The target is cathepsin S from Saimiri boliviensis boliviensis.

Target sequence: LPDSVDWREKGCVTEVKYQGSCGACWAFSAVGALEAQLKLKTGKLVSLSAQNLVDCSEKYGNKGCNGGFMTEAFQYIIDNKGIDSEASYPYKATDQKCQYDSKYRAATCSKYTELPYGREDVLKEAVANKGPVCVGVDASHPSFFLYRSGVYYDPACTQKVNHGVLVIGYGDLNGKEYWLVKNSWGSNFGEQGYIRMARNKGNHCGIASYPSYPEI

Starting nanobody, numbered sequentially along the chain: QVQLVETGGGLVQPGGSLRLSCTASGFTFDDSLDNWVRQAPGKGLEWLSLINSDGDTISYADSVKGRFTISRDNAKNTLYLQMNSLQPDDTAVYFCARVEFYSGGFGITGFAHWGQGTQVTVSS

Here is the predicted structure of the unmutated complex.
Amino acid sequence: LPDSVDWREKGCVTEVKYQGSCGACWAFSAVGALEAQLKLKTGKLVSLSAQNLVDCSEKYGNKGCNGGFMTEAFQYIIDNKGIDSEASYPYKATDQKCQYDSKYRAATCSKYTELPYGREDVLKEAVANKGPVCVGVDASHPSFFLYRSGVYYDPACTQKVNHGVLVIGYGDLNGKEYWLVKNSWGSNFGEQGYIRMARNKGNHCGIASYPSYPEI
Amino acid sequence: QVQLVETGGGLVQPGGSLRLSCTASGFTFDDSLDNWVRQAPGKGLEWLSLINSDGDTISYADSVKGRFTISRDNAKNTLYLQMNSLQPDDTAVYFCARVEFYSGGFGITGFAHWGQGTQVTVSS
């Protein structure tokens, strides 16, 4: 496997999004993973609609702005046979009635894969060979909220995950291994909207607890 | 729209006390962490304290532990910071900030809501 991966270098990652006061991180994680797969399959990088997932996936167990799961979002897209573009179905940071329109379908999903709990070696292989991977992390600590730069490590972090984010790569900074993580708290968070989280430090913050990725 | 408004800042002598208030409007409490954060001149943000919606989880930064007390009044939708034994190094703009947690799965917002800040100046 490569020593480092950054899917932005392959043009597979859209701009960092801002969820605001809506608990839609799961939706942004899910669309981010599928956006990369769309780029790999078609050569086109298109932002996909997190609002489509917020509004339309309730019967899969998602609760819109009150939280959800990336795997249930993928199942919605599989069954619905599509997801609209962000441009056609923009994010409003609120629960709405479902407004999916197949006329504006920008991507499909045929299946998703869940990785084994806590296996950072398997996560590394998937990020290198398959693309960006959705993960949950424990983001409930002040050190996370105020993260600015460097490799994030907090001994108070647990494996009890609560925030959906996207692993778009991995690497090493001065001997500190990290996961390169796209967040959805705007570009002012961390390193232009990204956080580098400790890698191979005992499943730190639960980053390898519940990984998943889609295929078109 | 959610709005947070800080009050209670001002000029105080070293050793003095101030009580800051942060009043929230435009939302009902759910699972949340309410925070005090400050920014001294020319410096980055420094987290000071948090309290959860039930008031049974409270934490302080080492720099303020023993001097500052966070509290809340849910009936008034108000967060407080009692600041005692103030020193010149406590001079800063003080912000309240809210992180919302949602129980329906993955759903943390980060600091999605900030107040405008209130100036505290400690000098003789």
């Amino acid at each position: 496997l490569p020593d480092s991966v950054d899917w932005r270098e392959k043009g597979c990652v859209t701009e960092v999004k801002y969820q605001g006061s809506c608990g839609a991180c799961w939706a942004f994680s899910a669309v981010g993973a599928l956006e990369a797969q769309l780029k790999l399959k078609t050569g086109k990088l298109v932002s996909l609609s997190a609002q489509n997932l917020v509004d339309c996936s309730e019967k899969y167990g998602n609760k819109g702005c009150n939280g959800g799961f990336m795997t249930e979002a993928f199942q919605y897209i599989i069954d619905n046979k599509g997801i609209d573009s962000e441009a056609s179905y923009p994010y409003k940071a609120t629960d709405q009635k479902c407004q999916y329109d197949s006329k504006y379908r920008a991507a499909t999903c045929s299946k998703y894969t869940e990785l084994p709990y806590g296996r950072e070696d398997v996560l590394k292989e998937a990020v290198a060979n398959k693309g960006p991977v959705c993960v949950g992390v424990d983001a409930s600590h002040p050190s996370f909220f105020l993260y600015r730069s460097g490799v994030y490590y907090d001994p108070a972090c647990t494996q009890k995950v609560n925030h959906g984010v996207l692993v778009i790569g991995y690497g090493d900074l001065n001997g500190k291994e990290y996961w390169l993580v796209k967040n959805s708290w705007g570009s002012n968070f961390g390193e232009q909207g990204y956080i580098r989280m400790a890698r191979n430090k005992g499943n730190h913050c639960g980053i390898a607890s519940y990984p998943s990725y889609p295929e078109i | 729209q959610v709005q947070l408004v800080e009050t209670g800042g001002g000029l105080v002598q070293p050793g003095g006390s101030l009580r800051l208030s942060c009043t929230a409007s435009g939302f009902t409490f759910d699972d949340s962490l309410d925070n005090w954060v400050r920014q001294a001149p020319g410096k980055g943000l420094e987290w000071l304290s948090l309290i959860n919606s039930d008031g049974d989880t409270i934490s302080y930064a080492d720099s303020v532990k023993g001097r500052f007390t966070i509290s809340r009044d849910n009936a008034k939708n108000t967060l407080y910071l009692q600041m005692n034994s103030l020193q010149p190094d406590d001079t800063a703009v003080y912000f309240c900030a809210r992180v919302e947690f949602y129980s329906g799965g993955f759903g943390i917002t980060g600091f999605a809501h900030w107040g405008q800040g209130t100036q505290v100046t400690v000098s003789s």

All structures and effects on binding described here are computed rather than measured.

## Position 111

The first replacement is F to L at position 111, in CDR3, where the ring rests against target F145 and L146. Grafting it onto the starting design slightly improves the predicted grip. Leucine keeps both partners and may fit them more comfortably, although binder I108 loses a backbone hydrogen bond to target H163. This mutant becomes the baseline.

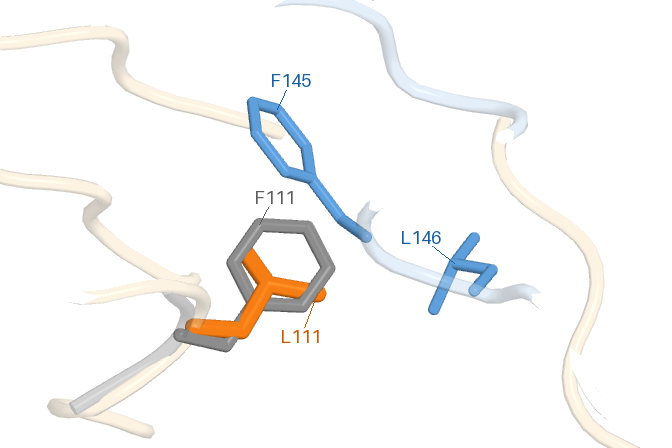
F to L at position 111, with the old side chain gray, the new one orange, and target F145 and L146 blue. Each close-up shows one of several predicted models, with close polar atoms joined by dashes; only those that persist from model to model count as bonds in the text.

## Positions 103 and 108

This CDR3 mutant combines S to T at position 103 with I to F at position 108. The serine grazes target N66; the isoleucine contacts target A139, S140 and H163, and its backbone hydrogen-bonds to Q19. Adding both should leave binding about the same, so the baseline stays. The ring gains target N162, but binder G104 loses its backbone bond to N66, possibly cancelling the benefit.

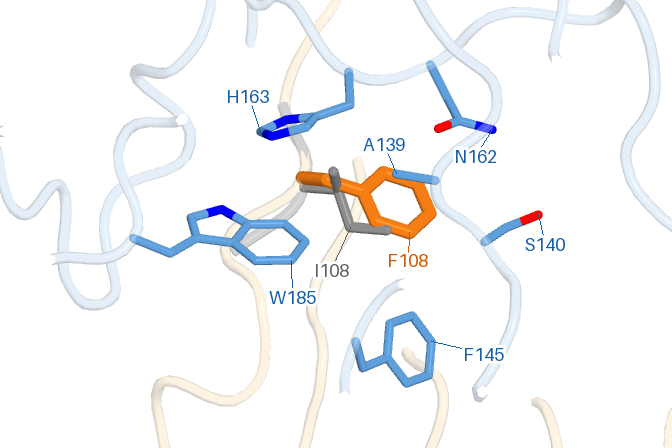
I to F at position 108, with target A139, S140, N162 and H163.

## Positions 32 and 108

S to Y at position 32, a CDR1 site without steady contact, accompanies I to S at position 108, beside target A139, S140 and H163. Once both are introduced, the modelled interaction is essentially unaltered, and neither is kept. The tyrosine finds no partner. Serine retains target H163 and the backbone bond to Q19, suggesting that bulk here is dispensable.

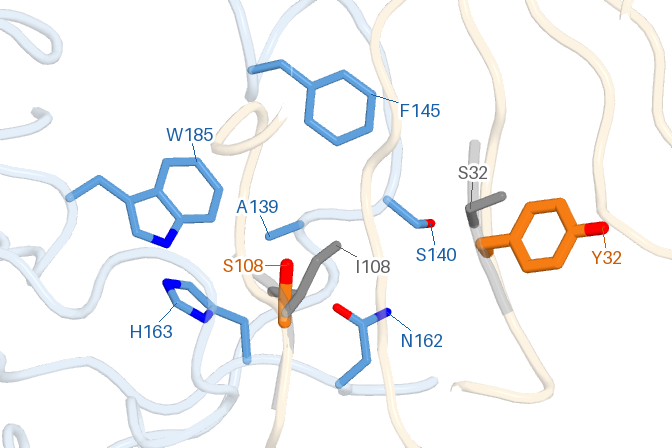
I to S at position 108 and S to Y at position 32, with target A139, S140 and H163.

## Positions 30 and 100

D to F at position 30 alters a CDR1 residue with no regular partner, and E to N at position 100 a CDR3 residue brushing target S21. Grafting them on leaves the predicted grip much the same, and the baseline stands. The phenylalanine reaches target N66, but gains may be offset by losses, including binder T109's hydrogen bond to target W185.

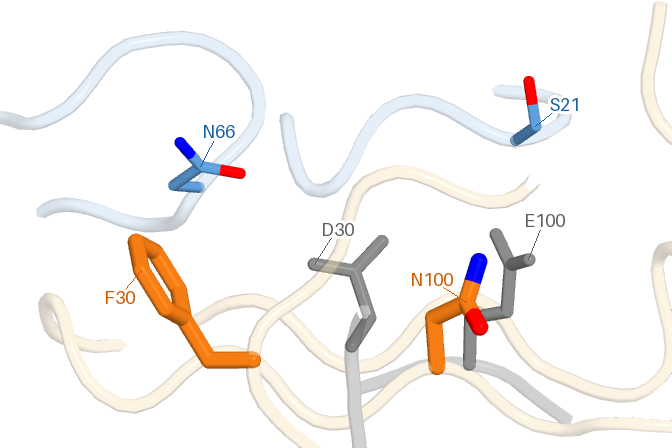
D to F at position 30 and E to N at position 100, with target S21 and N66.

## Positions 50 and 108

L to Y at position 50 changes a CDR2 contact with target P142, while I to Y at position 108 changes one with A139, S140 and H163. Adding the pair should make binding far weaker, and it is discarded. No reliable bound arrangement emerges. Either large, polar-tipped ring could crowd its site.

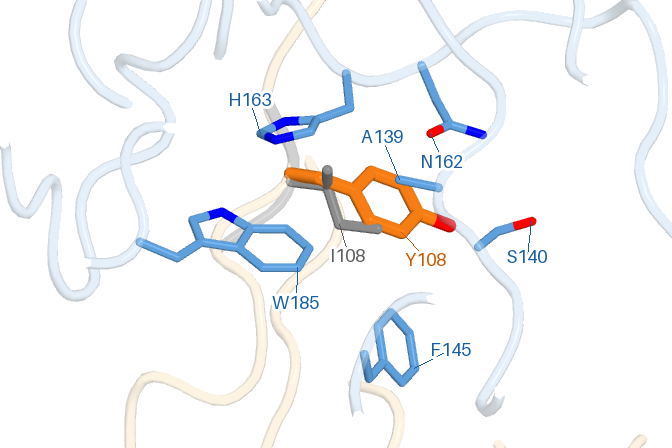
I to Y at position 108, with target A139, S140 and H163.

## Positions 102 and 103

In CDR3, Y to G at position 102 removes a residue that touches target G23 and N66 and hydrogen-bonds to the S21 backbone. With it comes S to T at position 103, which skims target N66. Once they are introduced, the computed interaction strengthens slightly, giving a new baseline. Glycine makes little contact, but binder T103 now pairs backbones with target N66, perhaps because the loop bends more freely.

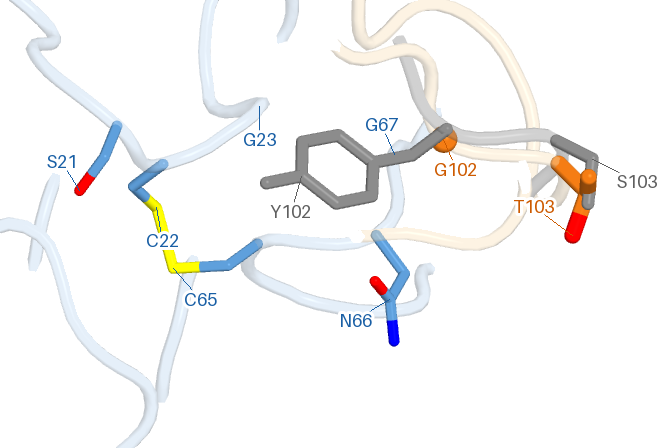
Y to G at position 102 and S to T at position 103, with target S21, G23 and N66.

## Positions 33, 104 and 106

The replacements are L to N at position 33, G to H at position 104 and F to N at position 106. The CDR1 leucine touches target F145. In CDR3, the glycine hydrogen-bonds to target N66 and G68, and the phenylalanine fills a target pocket formed by F69, M70, G136 and V161 through G164. Grafting all three on greatly loosens the predicted grip, and none is retained. The binder cannot be placed with confidence; a polar amide plausibly suits that greasy pocket poorly, though the other replacements may contribute.

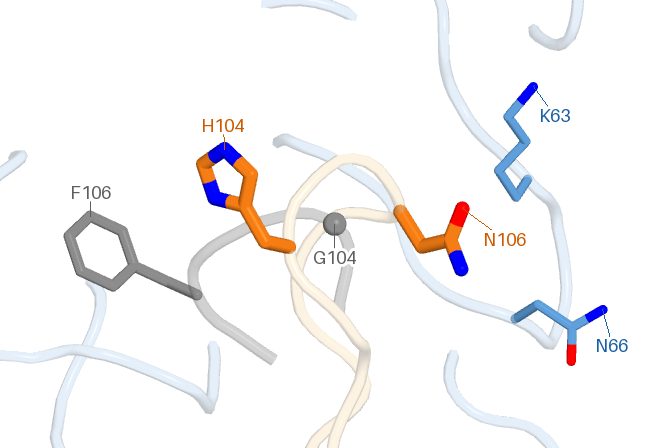
F to N at position 106 and G to H at position 104, with target K63 and N66 and the old binder overlaid on the new pose.

## Positions 104 and 106

G to H at position 104, beside target N66 and G68, now joins F to R at position 106, in the pocket. Adding them should make binding much weaker, so the baseline holds. Placement is again uncertain, even with binder L33 intact. Burying a charge or enlarging the glycine could each be responsible.

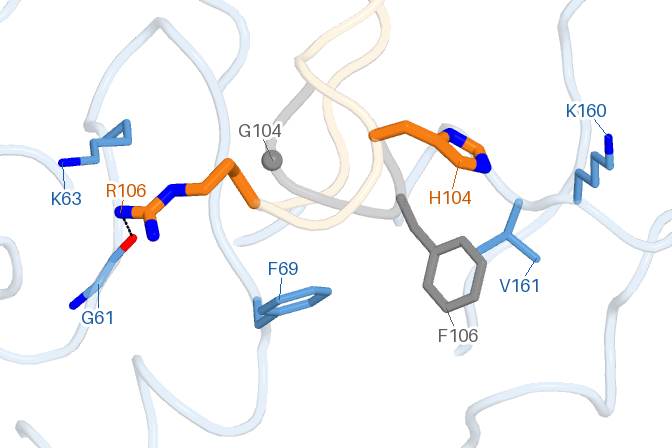
F to R at position 106 and G to H at position 104, with target K63, F69 and V161 and the old binder overlaid on the new pose.

## Positions 99 and 108

V to A at position 99 shortens a CDR3 side chain touching target F145, and I to F at position 108 enlarges the one against A139, S140 and H163. Once both are introduced, the predicted interaction strengthens, and both carry forward. Alanine lets go of target F145, while the ring adds F145, N162 and W185, with backbone bonds to N162 and H163. The smaller residue may make room for a ring that brought no evident gain earlier.

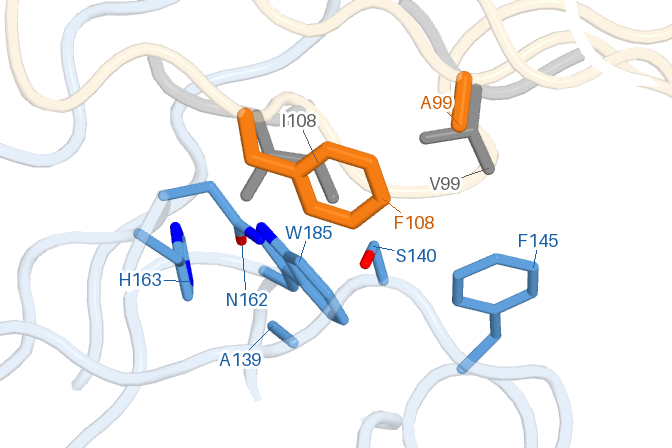
I to F at position 108 and V to A at position 99, with target F145, N162, H163 and W185.

## Positions 32, 103 and 108

This mutant carries S to Y at position 32, T to S at position 103 and F to S at position 108. The old residues respectively lack a partner, bond to target N66, and contact a patch including target F145, H163 and W185. Grafting the set on slightly improves the modelled grip, making it the baseline. Binder S103 adds hydrogen bonds to target N66, binder S108 keeps backbone bonds to target Q19 and N162, and binder L33 and A99 regain target F145. These may compensate for the ring, but no replacement can be credited alone.

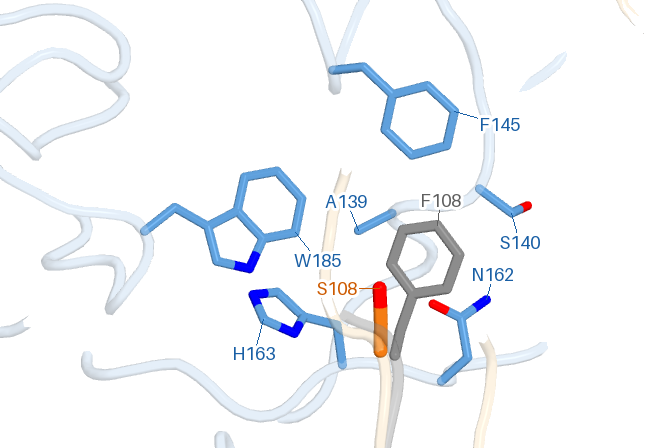
F to S at position 108, with target F145, N162, H163 and W185.

## Positions 99, 108 and 111

Three starting residues return: A to V at position 99, S to I at position 108 and L to F at position 111. The alanine and leucine touch target F145, and the serine H163. Adding these should make binding weaker, and they are dropped. Packing expands, but binder positions 108 and 109 lose backbone bonds to target N162 and W185, which may matter more.

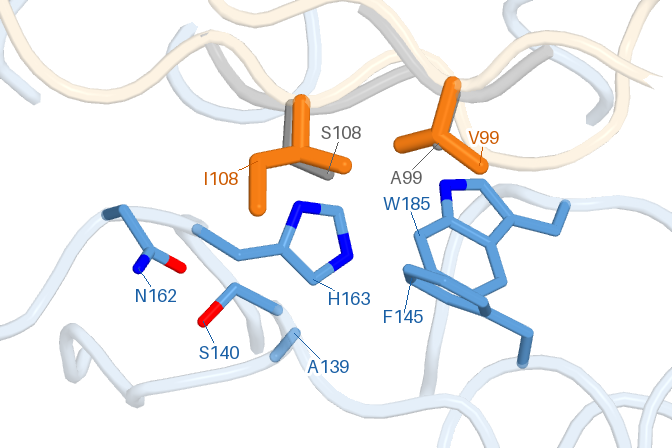
S to I at position 108 and A to V at position 99, with target F145, N162 and W185.

## Positions 104 and 108

G to L at position 104 and S to L at position 108 alter residues whose backbones bond to target N66 and G68, and Q19 and N162, respectively. Once they are introduced, the computed interaction persists nearly unaltered, and the baseline remains. Those bonds survive, while the leucines add contacts including target F69 and W185. Both sites apparently accept bulk without a net reward.

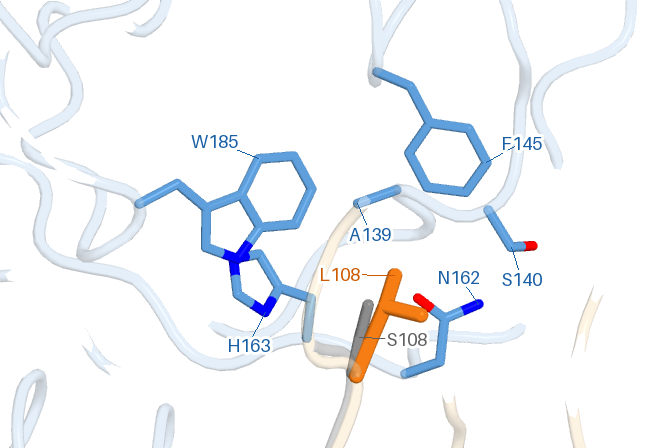
S to L at position 108, with target F145, N162 and W185.

## Positions 108 and 111

S to I at position 108, against target H163, and L to F at position 111, against F145, now come with binder A99 retained. Grafting them on greatly loosens the predicted grip, and neither is kept. Isoleucine packs broadly, but the backbone bonds to target N162 and W185 again disappear, suggesting that the pair shifts the loop. The contacts do not explain why the penalty is larger without binder V99.

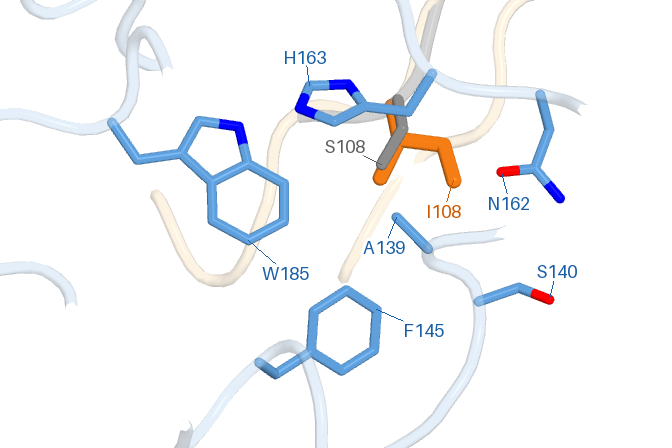
S to I at position 108, with target N162, H163 and W185.

## Position 103

S to T at position 103 adds a methyl group to a residue hydrogen-bonded to target N66 through both backbone and side chain. Adding it should make little difference to binding, so serine stays. Only the bond between the backbones remains, suggesting that the others contribute little.

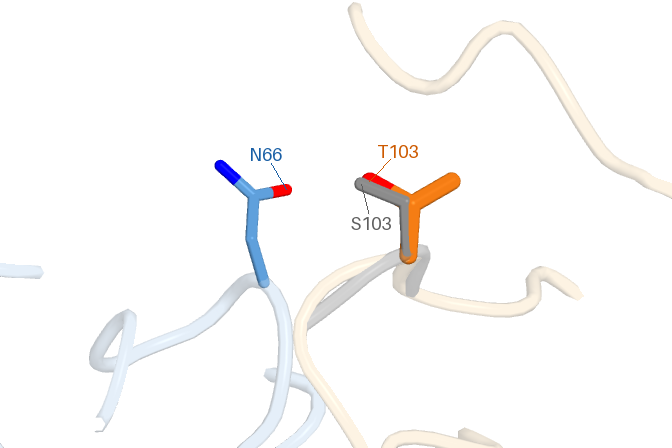
S to T at position 103, with target N66.

## Positions 106 and 107

F to M at position 106 changes the pocket residue, and G to L at position 107 its neighbour, which pairs backbones with target N162. Once both are introduced, the predicted interaction weakens sharply, and the baseline stands. No dependable pose results. Methionine may fill the pocket less well, or leucine may obstruct the loop's close approach.

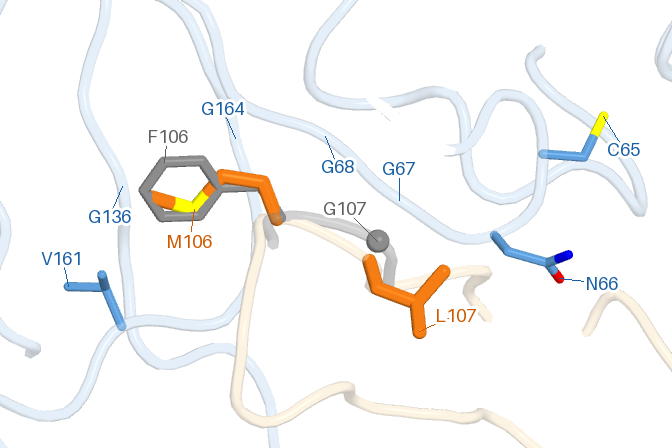
F to M at position 106 and G to L at position 107, with target G68, G136 and V161.

## Positions 29 and 112

F to M at position 29 affects a CDR1 residue skimming target G23, C65 and N66; A to I at position 112 affects a CDR3 contact with G20. Grafting them on leaves the expected grip about unchanged, and neither carries forward. Methionine remains peripheral and isoleucine adds target Y18, suggesting a tolerant rim.

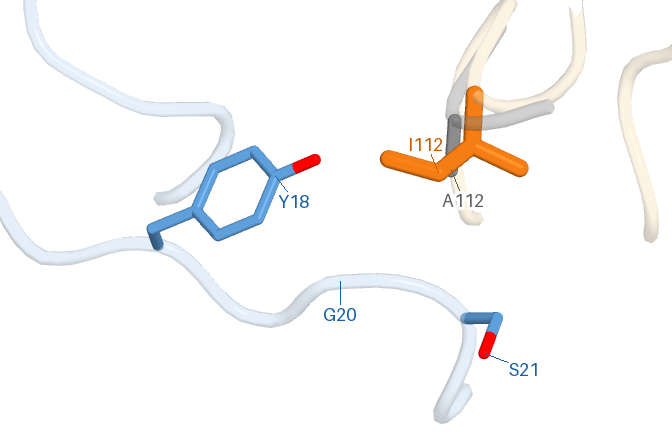
A to I at position 112, with target Y18, G20 and S21.

## Position 102

G to Y at position 102 restores the starting residue where glycine just brushes target N66. Adding it should make binding weaker, so glycine stays. The ring meets target G23 and N66, but binder S103 and S108 lose their backbone pairings with target N66 and N162. Glycine probably helps by letting the loop settle.

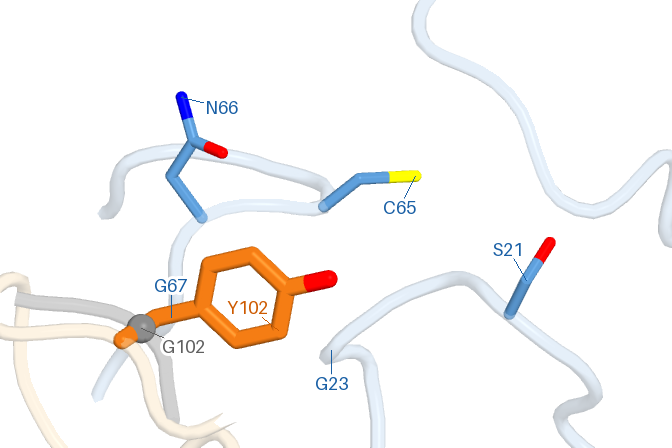
G to Y at position 102, with target G23 and N66.

## Positions 102 and 106

G to H at position 102, near target N66, accompanies F to M at position 106, in the pocket. Once they are introduced, the modelled interaction weakens greatly, and both are rejected. Histidine hydrogen-bonds to target N66, while methionine stays in the pocket, trading target F69 for W26. Binder S103 and G104 lose their backbone pairings, a likely cost that either replacement could cause.

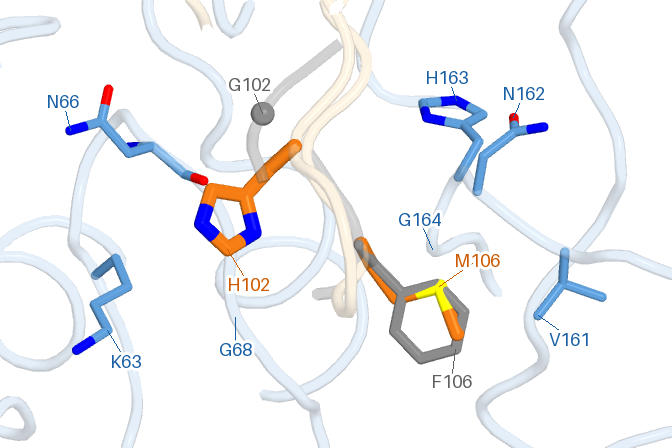
F to M at position 106 and G to H at position 102, with target N66, G68 and V161.

## The resulting design

The best design is the mutant from the trial at positions 32, 103 and 108, and it is predicted to bind far better than the start. It differs from the start by Y32, A99, G102, S108 and L111.

Final sequence: QVQLVETGGGLVQPGGSLRLSCTASGFTFDDYLDNWVRQAPGKGLEWLSLINSDGDTISYADSVKGRFTISRDNAKNTLYLQMNSLQPDDTAVYFCARAEFGSGGFGSTGLAHWGQGTQVTVSS

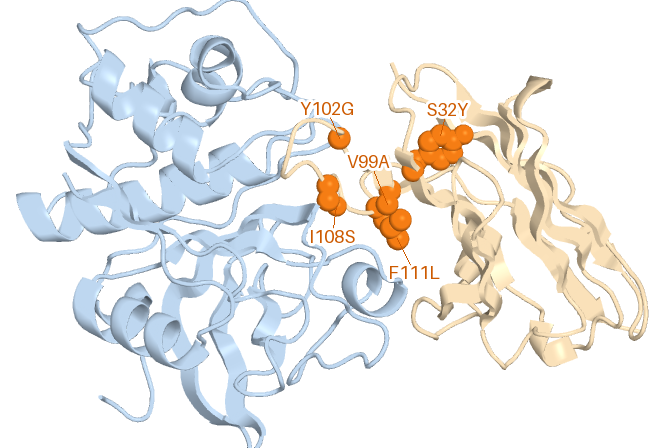
The final complex, with the target pale blue, the binder pale orange and side chains that differ from the start as orange spheres.

The predictions favor a CDR3 that seats F106 in the pocket beside target F69, M70 and V161, and hydrogen-bonds its backbone to target Q19, N66, G68, N162 and W185. On the binder, this goes with glycine at 102 and 107 and serine or threonine at 103. Glycine suffices at 104 and serine at 108, where the value of larger residues depends on their neighbours. A second, hydrophobic patch places binder L33, A99 and L111 on target F145, binder W47 and L50 on target P142, and binder V37 and W114 on target L146.

The predictions disfavor tyrosine at binder position 102, paired tyrosines at 50 and 108, and I108 together with F111. Every mutant lacking F106 also fares far worse, although none changes it alone. Above all, the predictions favor preserving the loop's backbone hydrogen bonds over adding side-chain contact at their expense.